The site considered here on bacterial alkylmercury lyase poses a problem of mixed chemistry. Its helices present nonpolar side chains alongside charged ones, while the adjoining loops offer prolines, backbone groups and carboxylates. A nanobody must complement all of these at once, chiefly through its binding loops, CDR1, CDR2 and CDR3.

Target sequence: MIDQDLTQQAFTTILKHFVATGRAPHYGELANALEVGMEEAREVQRAAVEASPIASCWLAHDTDHIESYAPFSNVPTQYLISVDGTRKWYGQCGMESLAVRWLFPGQEVVVESRCLDCGESIRVRARDEEILEIEPETAVGYMPSPFAASRVGSAAFN

Starting nanobody: QVQLVESGGGLVQAGGSLRLSCTASGRDFFIIQQAWFRQAPGKERDRVSAISLDGEFAWYHDSVKGRFTISRDNAKNTVYLQMNSLKPEDTAVYYCAARDALYLLFFPGGYYWGQGTQVTVSS

In silico complex, binder last:
């Protein structure tokens, strides 16, 4: 039985690792951080991935390695994320990418991507609750799409 | 169901110090941001300071920069606001606030709030 408090610690530890390094921890790094054995770390990692149902979280197919952990992607995507000028993170979609700003209070978050319909470069600059810049200004409709209606995260729940 | 419990408010003379504490508790929650807000009589609630998940970055409103320090004790799941060189203009109800990943990841301005603690700075 996975301890609920340990699952919360794992969730926080995984996000802290992303914030610090741009990537997910290996479950061995998680084991060290939580001071548990490797098997317990794998189990609690899976529980933490499953406990985040609104956001896209999943392990890579047939592995115990994190591929997506909202708001981050552990693999390169078209959604490039910079914080105060440091480009180090990837998102799964625009909404998750913009949600990165909540992990960096007071800091400037820039998301760069390509329009899915036409391939035009898109750049959004935000800080906290404010969207500071959208280039091009005609990049509309992208922001209001409900994330929960998307099938983007369907593999996350295997 | 996050519960935030604040403490440390009170009456203090100008130039004095207070330390506010906020302890988060509850099950099935994942805090991703913590902050302090304040609301003076007749004013809107304003953000005073915020701290990143890992405690590495702190943000301060210009009106308190250099005087207030936010910090986090992960072992106690507690956030502190050390308030030094207090001015009468700092008089307000101070609120602890938290944003979690499950509900608030996608909604601007969404916070769980503490009950508030009164800070009164006399001249």
């Amino acid at each position: 039985m996975i301890d609920q408090d340990l699952t919360q610690q794992a969730f926080t530890t995984i996000l802290k690792h992303f914030v610090a390094t741009g990537r997910a921890p290996h479950y061995g790094e998680l084991a060290n951080a939580l001071e548990v054995g490797m098997e317990e770390a794998r189990e609690v990692q899976r529980a933490a991935v499953e406990a985040s149902p609104i956001a896209s979280c999943w392990l890579a197919h047939d592995t115990d390695h994190i591929e997506s952990y909202a708001p981050f992607s552990n693999v390169p995507t078209q959604y490039l994320i910079s914080v105060d000028g440091t480009r180090k993170w990837y998102g799964q979609c625009g909404m998750e990418s913009l949600a990165v700003r909540w992990l960096f209070p007071g800091q400037e978050v820039v998301v760069e991507s390509r329009c899915l319909d036409c391939g035009e470069s898109i750049r959004v600059r935000a800080r906290d609750e404010e969207i500071l810049e959208i280039e091009p200004e005609t990049a509309v409709g992208y922001m209001p799409s409900p994330f929960a209606a998307s099938r983007v995260g369907s593999a996350a729940f295997n | 169901q996050v519960q935030l419990v604040e403490s440390g408010g009170g009456l203090v003379q100008a130039g004095g110090s207070l330390r506010l504490s906020c302890t988060a508790s509850g099950r099935d929650f994942f805090i991703i941001q913590q902050a302090w807000f304040r609301q003076a009589p007749g004013k809107e609630r304003d953000r005073v300071s915020a701290i990143s998940l890992d405690g590495e970055f702190a943000w301060y409103h210009d009106s308190v920069k250099g005087r207030f320090t936010i910090s986090r004790d992960n072992a106690k799941n507690t956030v502190y606001l050390q308030m030094n060189s207090l001015k009468p203009e700092d008089t307000a109800v101070y609120y602890c606030a938290a944003r979690d990943a499950l509900y608030l990841l996608f909604f601007p301005g969404g916070y769980y709030w503490g009950q508030g603690t009164q800070v009164t700075v006399s001249s």

All structures and binding outcomes here are computed predictions, not measurements. Residues are numbered sequentially along each chain, without an antibody numbering scheme. Each step modifies the parent sequence, meaning the best design up to that point.

## Step 1: F30G/F106L

The binder's F30, in CDR1, rests against target Q8, F11 and A51, and its F106, in CDR3, meets target M95. As far as predicted binding goes, F30G/F106L is beneficial, and the variant becomes the parent sequence.

G30 only grazes the target, but neighbouring F29 takes up target F11 and A51 while giving up a backbone hydrogen bond to Q8. Binder R27 gains contact with target Q4, and L106 lies against target F147. One phenylalanine apparently substitutes for another in CDR1, although neither replacement can be credited alone.

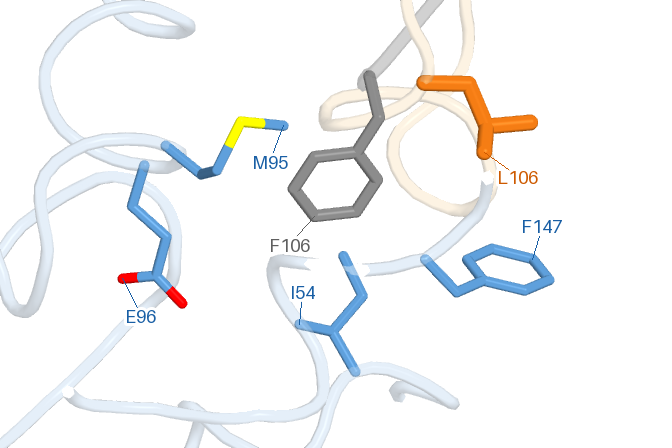
F106L near target I54, M95, E96 and F147, with the old side chain gray, the new one orange and target residues blue. In every panel, a dashed line is a polar contact in that particular model; the description keeps to bonds found in a majority of the models.

## Step 2: A50W/A101E

A50 in CDR2 just reaches target P105, and A101 in CDR3 sits against target F11. Following A50W/A101E, the target is expected to be bound far worse than by the parent sequence, which is retained.

No reliable complex emerges. A bulky indole may not fit at position 50, and a carboxylate beside target F11 may shed water without finding a polar partner. Either could account for the loss.

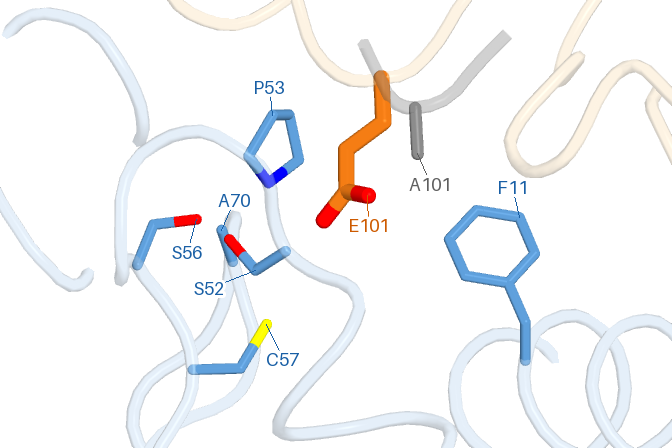
A101E among target F11, S52, P53 and A70.

## Step 3: I32F

I32 in CDR1 makes an aliphatic contact with target L103. As a result of I32F, much predicted affinity is lost, and isoleucine stays.

The variant cannot be placed on the target with confidence. Both side chains are hydrophobic, so shape is the likely difficulty: a broad, rigid ring may not fit where a smaller branched chain does.

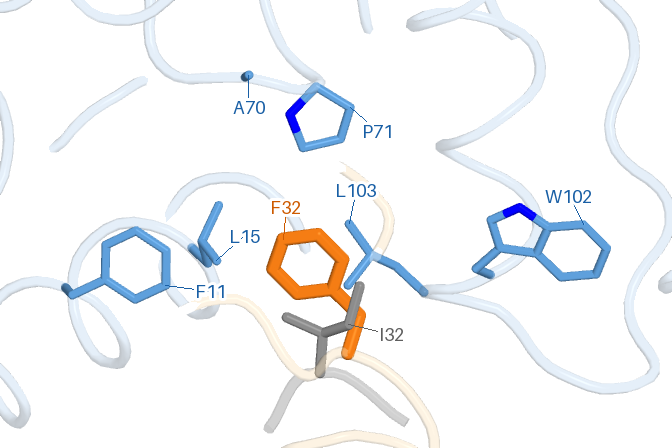
I32F with target F11, L15, W102 and L103.

## Step 4: D28T/Y111F

D28 in CDR1 brushes target Q8, while Y111 in CDR3 forms a hydrogen bond to target E129. Next to the parent sequence, the D28T/Y111F variant is predicted to bind far worse, and it is set aside.

Its binding geometry is uncertain. Phenylalanine lacks the hydroxyl that tyrosine can offer a carboxylate, which is a plausible cause, but the simultaneous removal of a charge from CDR1 may also matter.

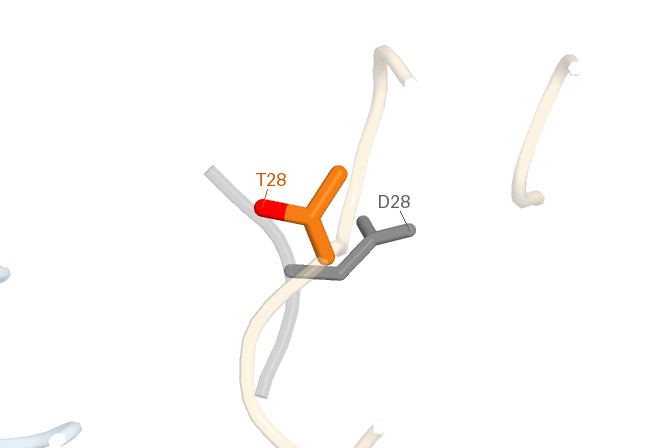
D28T, with no target residue close enough to be drawn.

## Step 5: F57N

F57 in CDR2 lies across the target loop at F104, P105 and Q107. F57N probably impairs binding, according to the prediction, so phenylalanine is kept.

N57 only skims target P105 and Q107. Contacts also lapse between binder R27, W59 and L104 and target Q4, D128 and A70, respectively. A small polar amide seems a poor substitute for an aromatic face against proline and phenylalanine.

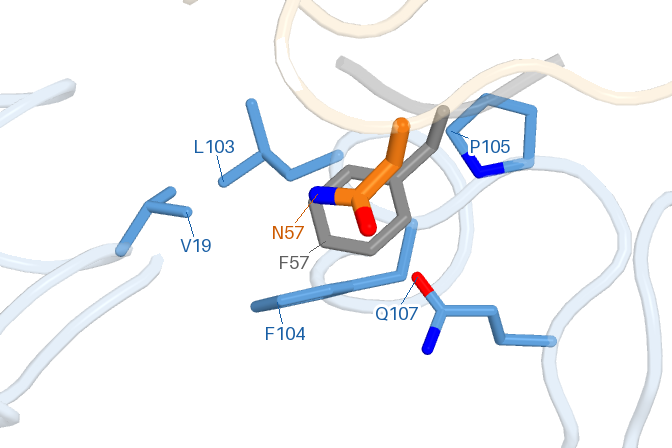
F57N beside target F104, P105 and Q107.

## Step 6: R99S

R99 in CDR3 leans on target W102. The R99S mutant is expected to bind much less avidly than the parent sequence and is not carried forward.

No dependable arrangement is found for the complex. Serine is probably too short to cover the indole, and it removes a positive charge that pairs with target E129 in the starting design.

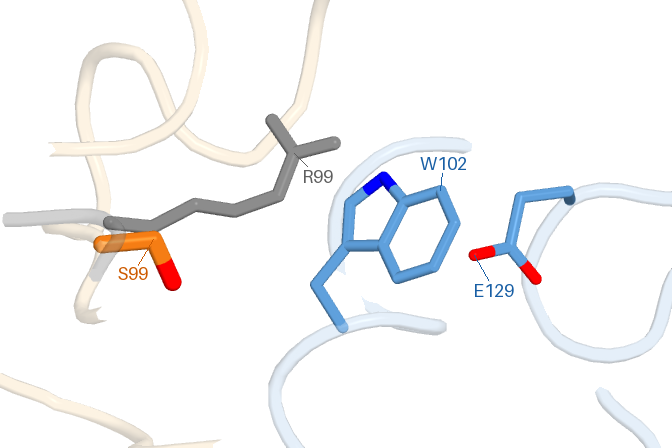
R99S with target W102 and E129.

## Step 7: L102W

The binder's L102, in CDR3, touches target P53. For computed binding, L102W is beneficial, and it enters the parent sequence.

The nanobody shifts, and its new tryptophan spans target F11, S52, P53 and C57. Binder S52 gains a hydrogen bond to the backbone of target L103, binder F29 exchanges target S52 and P53 for T7, and binder R27 loses a hydrogen bond to target Q4. The indole probably covers surface that leucine leaves open, though the repositioning may contribute.

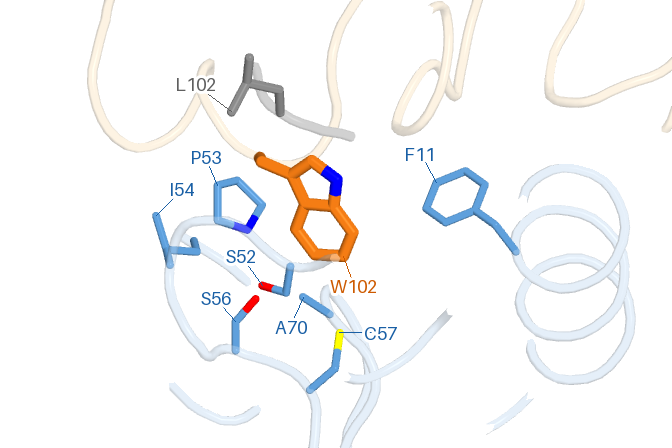
L102W against target F11, S52, P53, I54 and C57.

## Step 8: P108L

P108 in CDR3 has no persistent contact with the target in the current parent sequence. Following P108L, the target is predicted to be bound far worse, and proline remains.

Leucine finds no steady partner either, but the nanobody moves. Binder I32 loses target F11 and W102, and F29 loses target T7, while binder L53 and F107 gain target T12 and M95, respectively. Proline restricts backbone rotation, so it may act indirectly by shaping CDR3.

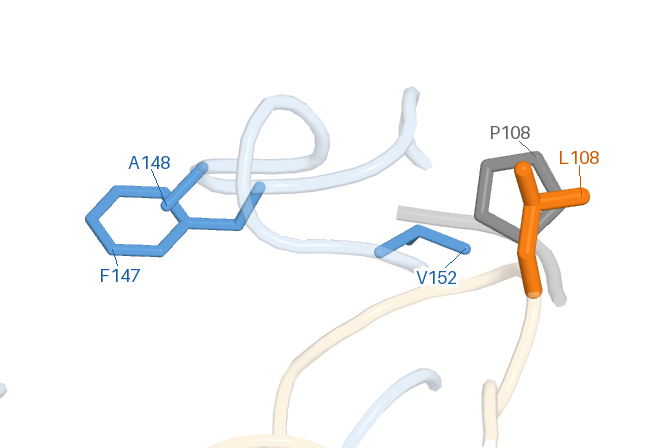
P108L near target F147, A148 and V152.

## Step 9: L53G/P108A

L53 in CDR2 nestles against target L15, K16 and L103, whereas binder P108 has no lasting partner. With L53G/P108A, modelled affinity falls steeply, and the parent sequence stands.

The variant has no trustworthy position on the target. Glycine removes a hydrophobic side chain and alanine may loosen CDR3, but this step cannot separate the two effects.

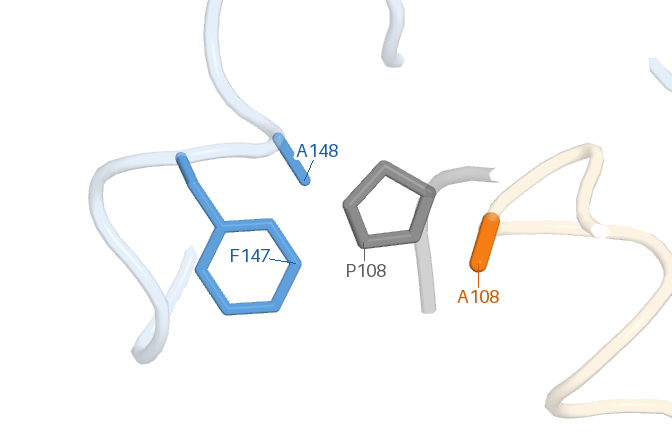
P108A near target F147 and A148, with the variant laid onto the earlier design's pose.

## Step 10: L53F

Here binder L53, with its contacts to target L15, K16 and L103, is replaced alone. Next to the parent sequence, the L53F variant is predicted to bind better, and it becomes the new parent.

F53 keeps those partners and adds target T12. Binder W59 gains target D128, although binder I32 loses target F11 and binder S52 loses its contact and hydrogen bond with target L103. The larger ring probably fills more of the nonpolar patch formed by the leucines and the hydrocarbon stem of the lysine.

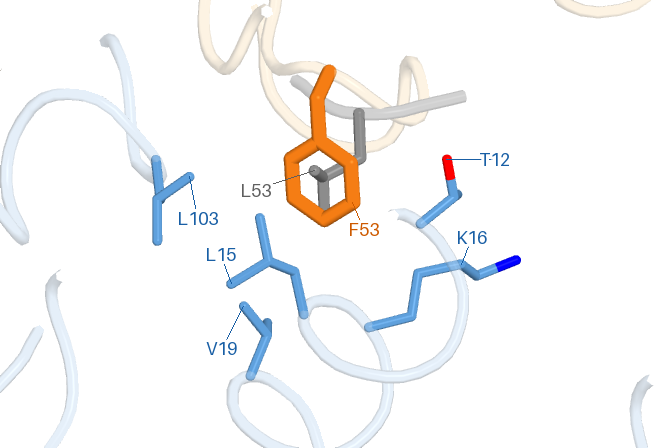
L53F among target T12, L15, K16, V19 and L103.

## Step 11: F107G

F107 in CDR3 makes no sustained contact with the target. F107G is predicted to impair binding and is not kept.

Glycine likewise has no steady partner, so the contacts do not explain the result. Added flexibility in the loop is one possibility.

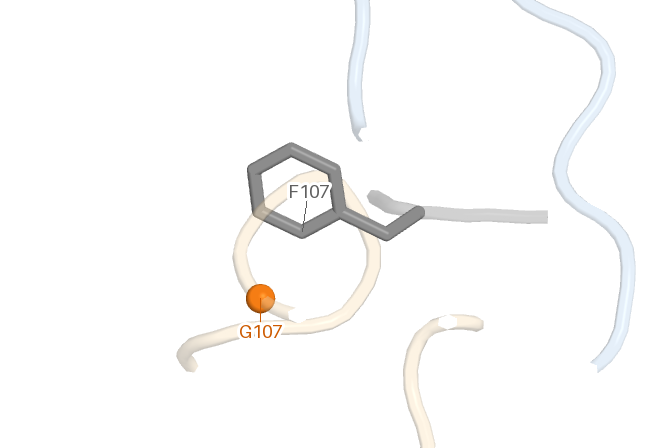
F107G, with the old binder laid onto the new pose and no target residue close enough to be drawn.

## Step 12: A58T

A58 in CDR2 lightly touches target P105 and G106. By prediction, the A58T mutant should bind about as well as the parent sequence, which stays unchanged.

T58 only brushes target P105, and binder W59 loses its contact with target D128. This position seems peripheral enough to accept a somewhat larger, more polar side chain without profiting from it.

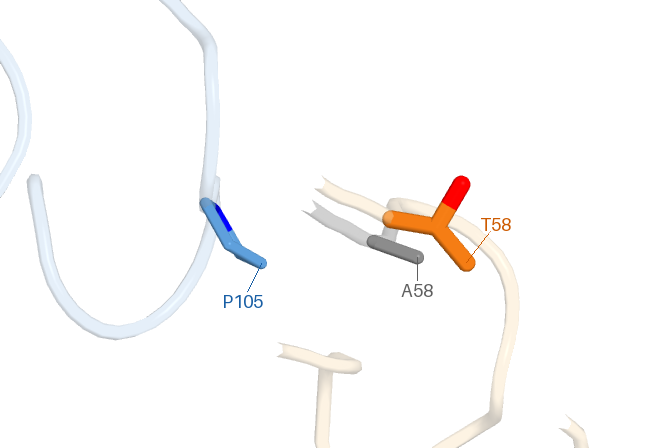
A58T beside target P105.

## Step 13: F29L/F107G

F29 in CDR1 covers target T7, Q8, F11 and A51, while binder F107 has no regular partner. In terms of predicted binding, F29L/F107G is detrimental, and both phenylalanines are retained.

L29 no longer reaches target T7 but keeps the other contacts. The nanobody shifts: among other changes, binder A101 trades target F11 for A70, and Y103 loses target I54. F107G is unfavorable by itself and may explain the loss. F29L does not rescue it, but its own effect is unresolved.

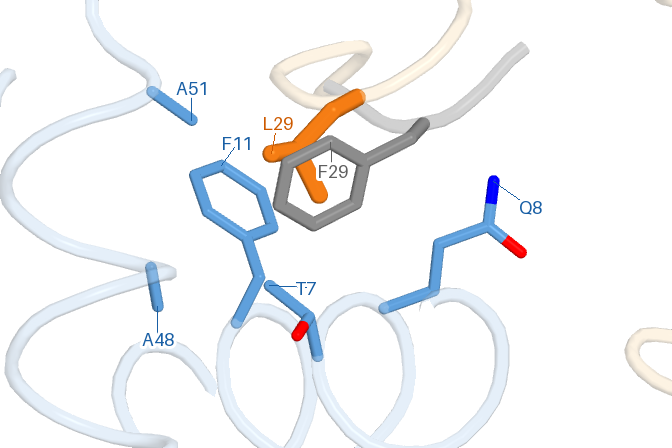
F29L with target T7, Q8, F11 and A51.

## Step 14: D54G

D54 in CDR2 lies against target K16. Following D54G, the target is expected to be bound far worse than by the parent sequence, so aspartate stays.

G54 scarcely reaches the lysine, and the nanobody changes position. The carboxylate may supply electrostatic attraction, although no salt bridge is modelled here. Glycine could also slacken the turn that presents binder F53.

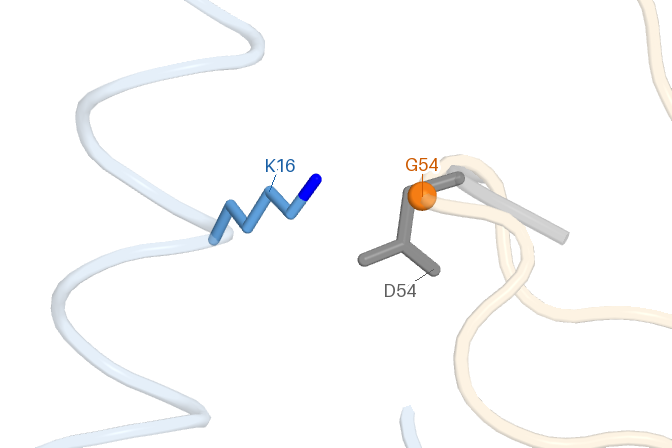
D54G next to target K16.

## Step 15: F53G

F53 in CDR2 engages target T12, L15, K16 and L103. As a result of F53G, predicted affinity drops sharply, and the replacement is discarded.

No convincing complex is obtained. Phenylalanine outperforms leucine here, and both variants with glycine at this position fare badly, suggesting that it serves as a hydrophobic anchor.

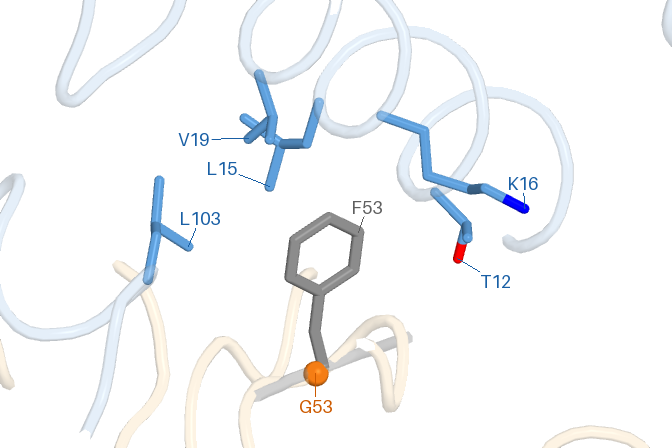
F53G near target T12, L15, K16 and L103, with the variant laid onto the earlier design's pose.

## The resulting design

The best design overall carries F30G/L53F/L102W/F106L. It is predicted to bind far better than the starting nanobody, through a confidently modelled interface.

Final sequence: QVQLVESGGGLVQAGGSLRLSCTASGRDFGIIQQAWFRQAPGKERDRVSAISFDGEFAWYHDSVKGRFTISRDNAKNTVYLQMNSLKPEDTAVYYCAARDAWYLLLFPGGYYWGQGTQVTVSS

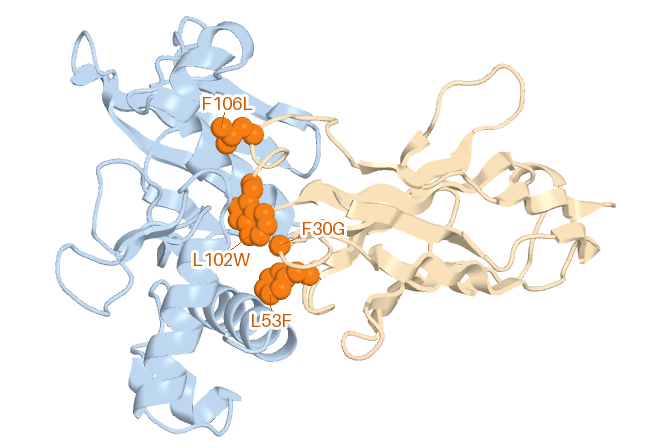
The whole final complex, with the target pale blue, the binder pale orange and side chains that differ from the start as orange spheres.

## What the target asks of a binder

The predictions favor aromatic side chains on the target's nonpolar patches. Binder F53 covers the area around target L15 and L103, and F57 covers the loop around target P105. In the final complex, binder W102 lies along target A51 to I54. Binder F29 meets target F11, and L106 meets target M95 and E96, though neither contribution is isolated.

Polar partners complete the modelled interface. Binder R99 contacts target W102 and pairs with E129, which also accepts a hydrogen bond from binder Y111. Acidic binder D54 faces target K16. Binder R47 forms a salt bridge with target D128, and Q33 bonds to the backbone of target W102, but neither is tested by replacement.

Bulk is not favored everywhere: binder position 32 prefers isoleucine to phenylalanine, and the alanines at 50 and 101 fare better than tryptophan and glutamate introduced together. The predictions also argue against glycine at 53 or 54 and small polar residues at 57 or 99. Finally, they favor keeping binder F107 and P108, which lack steady target contacts but may hold CDR3 in the shape this site accepts.